The binder covered a patch of strand, helix and loop on a response regulator receiver from Bacteroidota, where hydrophobic and aromatic side chains lay among lysines and glutamates. It was an antibody Fv, numbered here sequentially along each chain. Every structure and binding effect described was computed, and none was measured.

Target: MRNLKNLLVDDDEISLMLSEMMFEKDSFFEEPKKFLDGTYALEYLKQDYSDDKTYAIILDINMPLMNGWEFLESIEPFVSAQNTYVFMLSSSSDQSDIEKSNTIDLVKGYFTKPLQTEHLNKIQELINK

Starting design: VH: EVQLQQSGAELVRPGSSVKISCKGSGYSFSLAYINWVKQRPGQGLEWIGQIYPDVDLTNYNGKFKGKATLTADKSSSTAYMQLSSLTSEDSAVYFCASFMYLRSELKDFWGQGTSVTVSS VL: DIVLTQSPASLTVSLGQRATISCRASESLRLHRTNVVHWYQQKPGQPPKLLIYRASNLASGIPARFSGSGSRTDFTLTINPVEADDVATYYCQQDYQYPFTFGGGTKLEIK

Predicted structure:
């Protein structure tokens, strides 16, 4: 079976709590690893990353030290789009952000907050193909 | 509101060990690094290391590897620092600290400090 | 390790004057669009308190007479005007690269 790692990366504690609650309701996903800062998540991935694992990363765009785009740039040298699925999670549907997300192979979707059951279903579909 | 409460002062013998606790509160306890800082009397500040409780990720100042061991218990919202093989050089005040964004502002939370005195 | 060199080691000023404290890093502290250096105030018997984060951002509840500036390797904390409550030791600190390090501190005194 798949060794799936779910990561939530968002500088908003309330957003993290709400997203975690959605994962807790779903029987497919294990408890997510939660990070209030992109640099914390980057440090975790540097240590944990392996080709035989699958990563689902729910990534906020606007973060103060390392924003979502800078986080993606930082992981790209060592992760593969074949086992790493990034989903942008944003407060709004900014067209320029959507267009930017479409140019990045690691990014598999763009969701509007709050995280919802349909988003989890989409993530599951993509990972299971 | 986040508050860090440290365990009380310790008077210990050389060669022994001591374990200092740092108790926090709230959902965010495990979602930020808990940092440990040493301050000898009349001296500056020295970073010892940190722990990210959600995943038990630690980073140490190489100077303190083998001296300090950082652990955390998410269920009790408590971080610990154990100091081993104590010498007079370890006599200091030790602080725990956490930094997190609340309402888009960076806030610092410090414990009150724990005094460790190593005396023969 | 990144060395932070503070100057002066001590500083005596009159009430109402400007105090300027320098922090120089042995390497650039720039991460993307920000400088990862912070300023702390510490009074005797108390833990440090954050004044300025990421070089120039005023921390919550800190009076506007504190300000920070600089980039890459050269950073400045400015207190203007200096008030009696500002008697303390001031530290710069970087969390750009492990191990995190502090400057040696600057003691501020009032004439």
């Amino acid at each position: 079976m798949r060794n799936l790692k779910n990561l939530l990366v968002d500088d908003d504690e309330i957003s993290l709590m709400l997203s975690e609650m959605m994962f807790e309701k779903d029987s497919f996903f294990e408890e997510p690893k939660k990070f209030l800062d992109g640099t914390y998540a980057l440090e975790y991935l540097k240590q944990d990353y392996s080709d035989d694992k699958t990563y689902a990363i729910i990534l906020d765009i606007n973060m103060p030290l390392m924003n979502g785009w800078e986080f993606l740039e930082s992981i790209e040298p060592f992760v593969s789009a074949q086992n790493t699925y990034v989903f942008m999670l944003s407060s709004s549907s900014d067209q320029s952000d959507i267009e930017k997300s479409n140019t990045i192979d690691l990014v598999k979707g763009y969701f509007t907050k709050p995280l919802q059951t349909e988003h989890l279903n989409k993530i599951q579909e993509l990972i299971n193909k | 509101e986040v508050q860090l409460q440290q365990s009380g002062a310790e008077l210990v013998r050389p060669g022994s060990s001591v374990k200092i606790s740092c108790k926090g509160s709230g959902y965010s306890f495990s979602l930020a690094y808990i940092n440990w800082v040493k301050q000898r009397p009349g001296q500056g500040l020295e970073w010892i290391g940190q722990i990210y409780p959600d995943v038990d990720l630690t980073n140490y100042n190489g100077k303190f590897k083998g001296k300090a061991t950082l652990t955390a218990d998410k269920s009790s919202s408590t971080a610990y620092m154990q100091l081993s093989s104590l010498t007079s050089e370890d006599s200091a005040v030790y602080f725990c600290a956490s930094f997190m964004y609340l309402r888009s502002e960076l806030k610092d939370f410090w414990g009150q400090g724990t005094s460790v005195t190593v005396s023969s | 390790d990144i060395v932070l060199t503070q100057s002066p080691a001590s500083l005596t000023v009159s009430l109402g004057q400007r105090a300027t404290i320098s922090c120089r890093a042995s390497e650039s502290l720039r991460l993307h669009r920000t400088n990862v250096v912070h300023w702390y105030q510490q009074k005797p018997g108390q833990p440090p308190k954050l004044l300025i984060y990421r070089a120039s951002n005023l921390a919550s509840g800190i009076p506007a007479r504190f300000s920070g500036s600089g980039s890459r390797t050269d950073f400045t904390l400015t207190i203007n005007p200096v008030e009696a409550d500002d008697v303390a030791t001031y530290y710069c600190q970087q969390d750009y690269q492990y191990p995190f390090t502090f400057g040696g501190g600057t003691k501020l005194e009032i004439k």

Binder residues carry the prefix VH or VL, and unprefixed residues belong to the target. At the outset, CDR-H2 lay across the strand K33 to F35 and the helix bearing Y40, E43, Y44 and Q47. CDR-H1 reached E13 and L36, while VL met P64, L65 and E70. Each trial modified the incumbent, the best design so far, and was compared with it.

## Trial 1: VH 31

VH L31->Q was predicted to be very harmful. The leucine had rested against K34 and L36, and the variant could not be placed reliably on the target. A polar amide was probably a poor partner for a leucine and the hydrocarbon stem of a lysine.

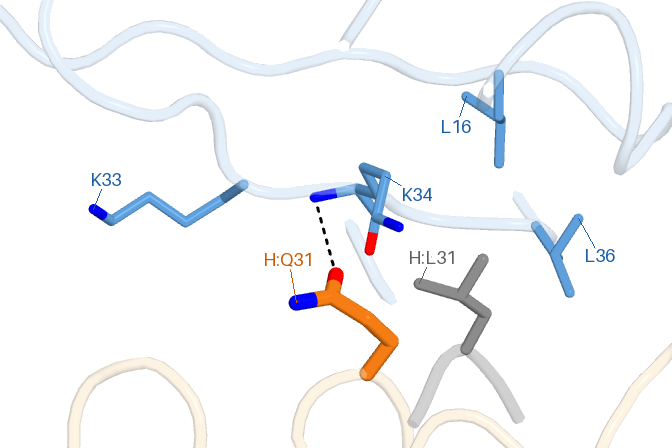
VH L31->Q near K34 and L36, with the old side chain gray, the new one orange and target residues blue. These views use one predicted model apiece and draw its polar contacts as dashes; the description keeps to bonds found in a majority of the models.

## Trial 2: VH 55 and 59

VH V55->L + VH N59->H ranked worse. Leucine kept the valine's contacts with K33, F35 and Y44, and histidine hydrogen-bonded to E43, which the asparagine had only grazed. Despite further gains at D11 and E13, VH Y52 lost F35, and VH D54 lost its salt bridge and hydrogen bond to K34. The larger side chains may have nudged CDR-H2 off the strand.

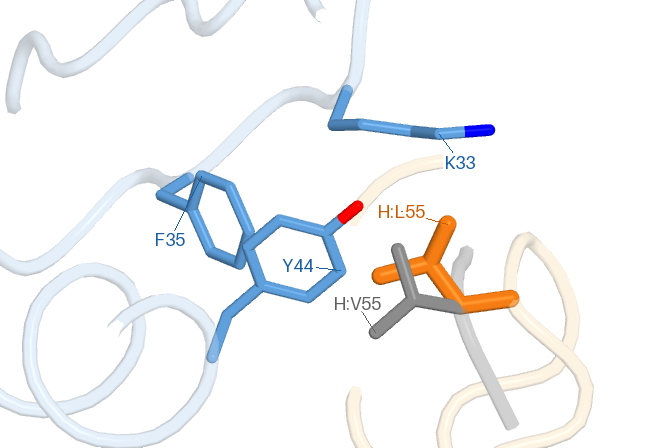
VH V55->L beside K33, F35 and Y44.

## Trial 3: VH 55

VH V55->A was predicted to be harmless, but brought no gain and was not kept. Alanine retained Y44 while giving up K33 and F35, which suggested that the valine's extra methyl groups contributed little overall.

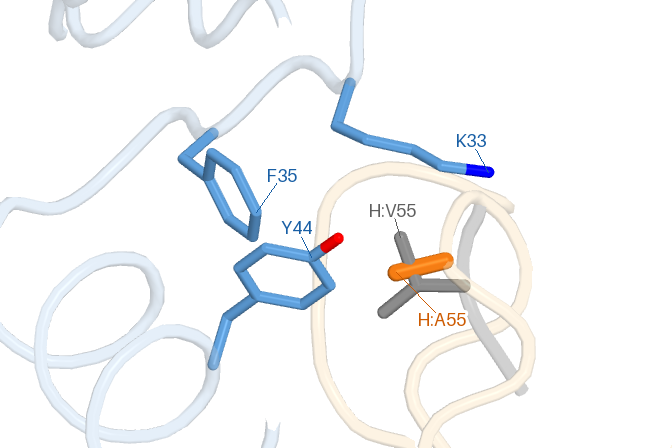
VH V55->A beside K33, F35 and Y44.

## Trial 4: VH 31 and 59

With VH L31->Y + VH N59->D, the design ranked about the same, and the incumbent stayed. Tyrosine preserved the packing against K34 and L36 and extended it to E13 and L16. The aspartate, however, put a negative charge near E43, and VH Y52 lost contact with Y40. Gains and costs may have cancelled.

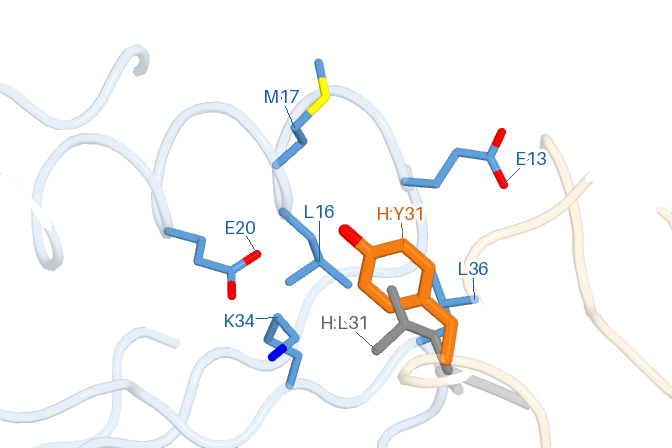
VH L31->Y among E13, L16, K34 and L36.

## Trial 5: VH 27 and 52

VH Y27->I + VH Y52->E was predicted to bind far more weakly, with no dependable arrangement on the target. VH Y27 had touched E13 and M17 and hydrogen-bonded to E20. VH Y52 had lain against F35 and Y40 while bonding to the K34 backbone. A carboxylate would be expected to suit those aromatic neighbours badly, although either substitution could have been responsible.

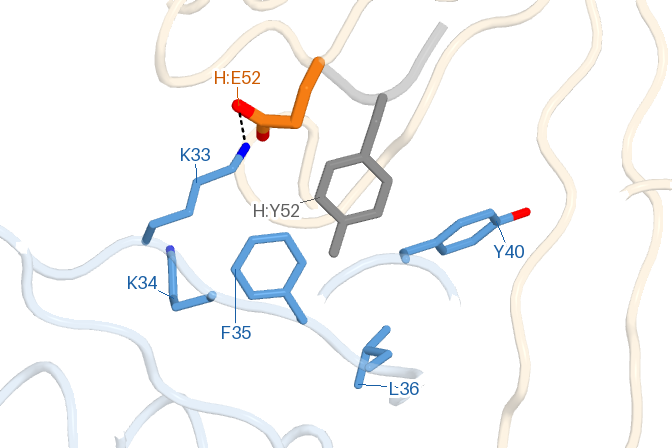
VH Y52->E near K34, F35 and Y40.

## Trial 6: VH 57 and VL 54

The pair VH L57->Y + VL R54->Y ranked far worse. The leucine had fitted against E43, Y44 and Q47, and the arginine had touched L65 and hydrogen-bonded to the P64 backbone. Rigid rings may have fitted these sites poorly, but the modelled complex was too uncertain to show how.

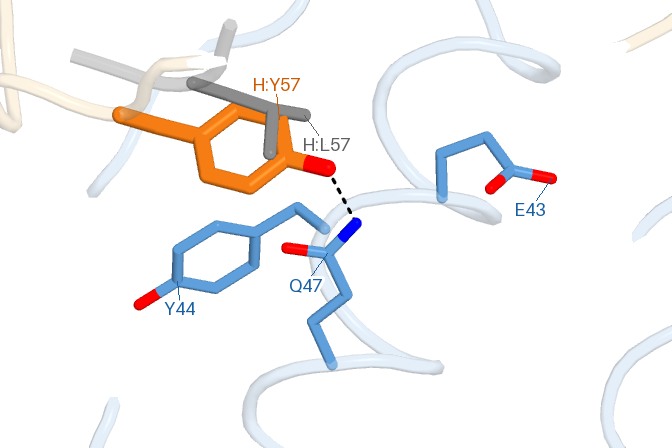
VH L57->Y beside E43, Y44 and Q47.

## Trial 7: VH 54 and VL 36

VH D54->W + VL V36->I was predicted to be strongly harmful and yielded no trustworthy complex. The aspartate had held K34 through both a salt bridge and a hydrogen bond to its backbone, whereas the valine had no consistent target contact. Loss of the charge pair was the likelier cause, though it was not tested alone.

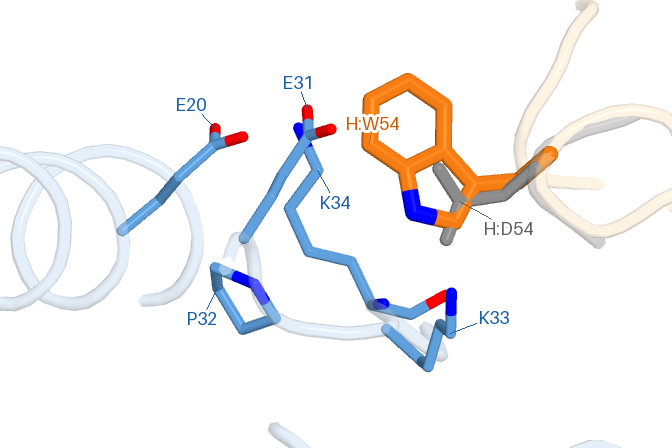
VH D54->W near P32, K33 and K34.

## Trial 8: VL 33 and 34

The variant VL R33->K + VL T34->W was predicted to bind worse. The arginine had paired with E70 and bonded to the P64 backbone, while the threonine merely brushed L65. Lysine keeps the charge but lacks arginine's broad array of hydrogen-bond donors, and tryptophan adds considerable bulk. Either might explain the result, as the variant's placement remained unresolved.

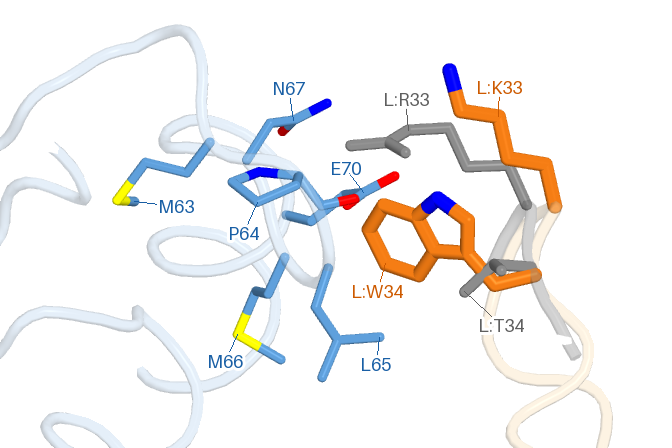
VL R33->K + VL T34->W, laid onto the earlier design's pose, near P64, L65 and E70.

## Trial 9: VH 31

VH L31->A ranked worse, and no well-defined complex emerged. Alanine was probably too short to cover K34 and L36. Together with the glutamine and tyrosine variants, this suggested a need for substantial nonpolar surface at this position.

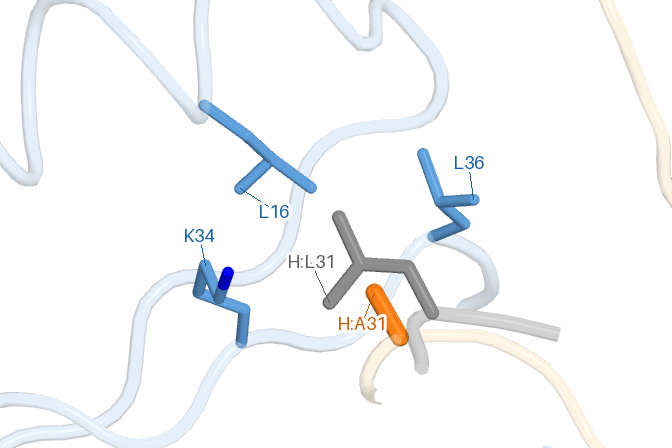
VH L31->A near L16, K34 and L36.

## Trial 10: VH 57 and 101

With VH L57->I + VH Y101->W, the Fv was predicted to bind far worse and could not be positioned with confidence. The leucine had met the helix around Y44, and the tyrosine had leaned on P64. Both substitutions conserved chemical class, so altered branching or ring size may have mattered, but their effects could not be separated.

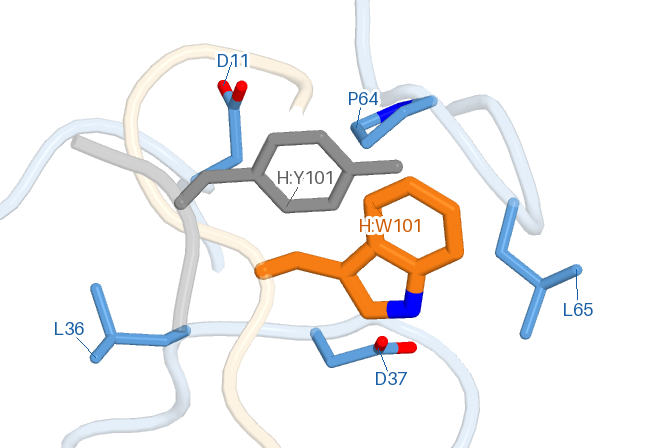
VH Y101->W near L36, P64 and L65.

## Trial 11: VH 102

VH L102->N was predicted to be helpful, and this variant replaced the starting design as the incumbent. The leucine had made no lasting target contact, and the asparagine only skimmed D11. Its neighbour VH R103, however, gained a backbone-to-backbone hydrogen bond with D11. The polar residue may have let CDR-H3 settle closer to this acidic edge.

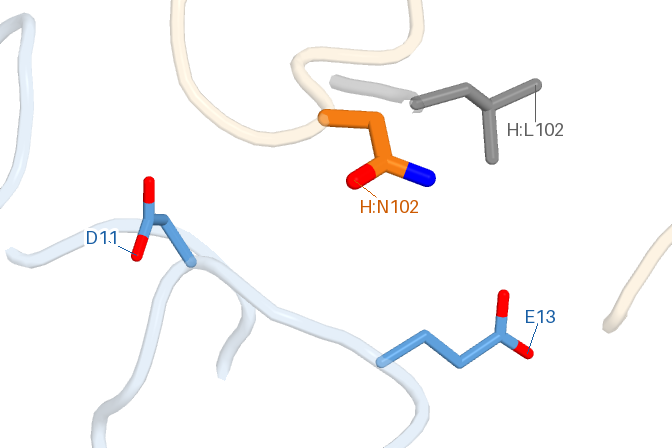
VH L102->N near D11 and E13.

## Trial 12: VH 57 and VL 32

VH L57->A + VL H32->Y ranked worse. Tyrosine kept the histidine's packing against E70 and added a hydrogen bond to S74, while VH Y27 recovered contacts with E13, M17 and E20 that the incumbent lacked. Alanine, though, lost the leucine's hold on E43 and scarcely reached Q47. That loss plausibly outweighed the gains.

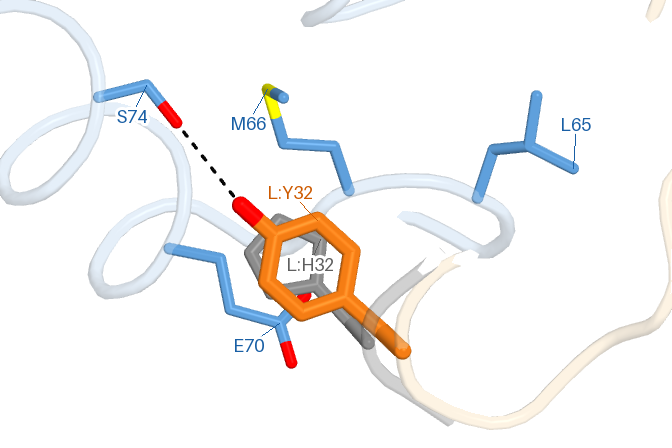
VL H32->Y near M66, E70 and S74.

## Trial 13: VH 28 and VL 32

VH S28->T + VL H32->Y was predicted to bind far more tightly, and both substitutions were carried forward. Threonine preserved the serine's hydrogen bond to E13. Where histidine had touched only E70, tyrosine lay against M66 and E70 and hydrogen-bonded to S74 and the E70 backbone.

Elsewhere, VH D54 gained packing against K34, while the hydrogen bonds from VH R103 to D11 and from VL R33 to P64 disappeared. The tyrosine's longer reach offered a plausible explanation for the improvement, but neither substitution was tried alone.

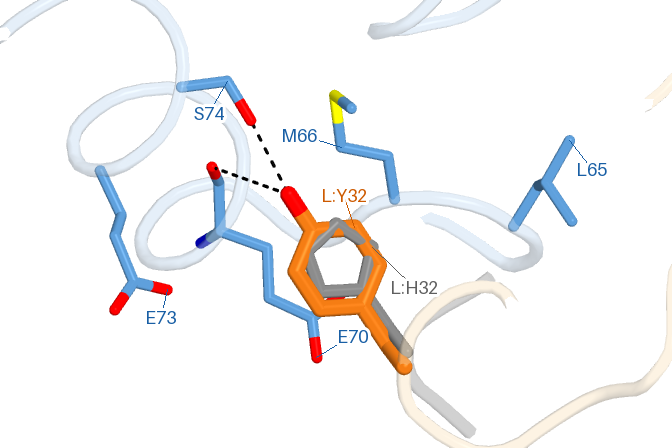
VL H32->Y among L65, M66, E70 and S74.

## Trial 14: VH 55 and 100

The combination VH V55->A + VH M100->I ranked better and became the incumbent. Alanine kept F35 and Y44 but released K33, and neither residue at VH 100 touched the target consistently. The contacts did not explain the gain. The alanine had been neutral in trial 3, but in a different background, so the isoleucine could not take sole credit.

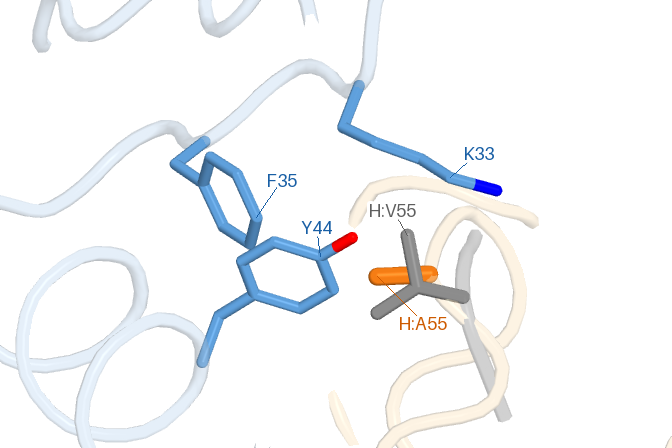
VH V55->A beside K33, F35 and Y44.

## Trial 15: VH 31 and 59

VH L31->Y + VH N59->D, the pair from trial 4, was now predicted to be very harmful and left the binding mode uncertain. In the incumbent, the leucine touched E13, K34 and L36, and the asparagine lay against E43 and hydrogen-bonded to Q47. With VH 59 more closely engaged than before, a negative charge beside E43 may have cost more.

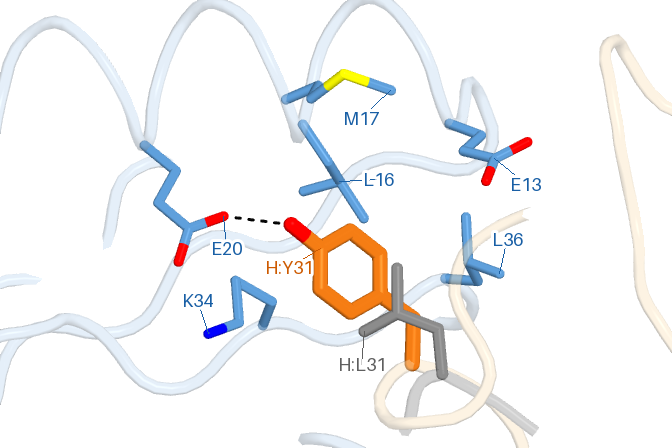
VH L31->Y among E13, L16, K34 and L36.

## The resulting design and the target's preferences

The best design came from trial 14 and ranked far better than the start. It carried VH S28->T + VH V55->A + VH M100->I + VH L102->N + VL H32->Y.

Final design: VH: EVQLQQSGAELVRPGSSVKISCKGSGYTFSLAYINWVKQRPGQGLEWIGQIYPDADLTNYNGKFKGKATLTADKSSSTAYMQLSSLTSEDSAVYFCASFIYNRSELKDFWGQGTSVTVSS VL: DIVLTQSPASLTVSLGQRATISCRASESLRLYRTNVVHWYQQKPGQPPKLLIYRASNLASGIPARFSGSGSRTDFTLTINPVEADDVATYYCQQDYQYPFTFGGGTKLEIK

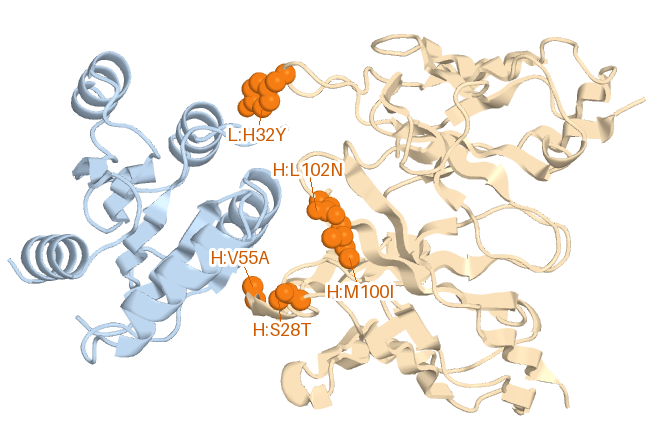
The whole final complex, with the target pale blue, the binder pale orange and side chains that differ from the start shown as orange spheres.

Along the strand and the adjoining helix, the predictions favored a sizeable nonpolar residue at VH 31 against K34 and L36, tyrosine at VH 52 against F35 and Y40, and aspartate at VH 54 paired with K34. Leucine at VH 57 and neutral asparagine at VH 59 suited the surface around E43 and Q47, while alanine sufficed at VH 55. VH Y33 and VL Y98 also met this helix but were never varied.

At the edges, the favored design had tyrosine at VL 32 spanning M66, E70 and S74, arginine at VL 33 opposite E70, a hydroxyl at VH 28 for E13, and a small polar residue at VH 102.

The predictions argued against a small or amide side chain at VH 31. Less certainly, because the evidence came from paired substitutions, they also disfavored enlarging VH 55, reshaping VH 57, replacing the charged partners of K34 and E70, and placing an acid against F35 and Y40 or close to E43.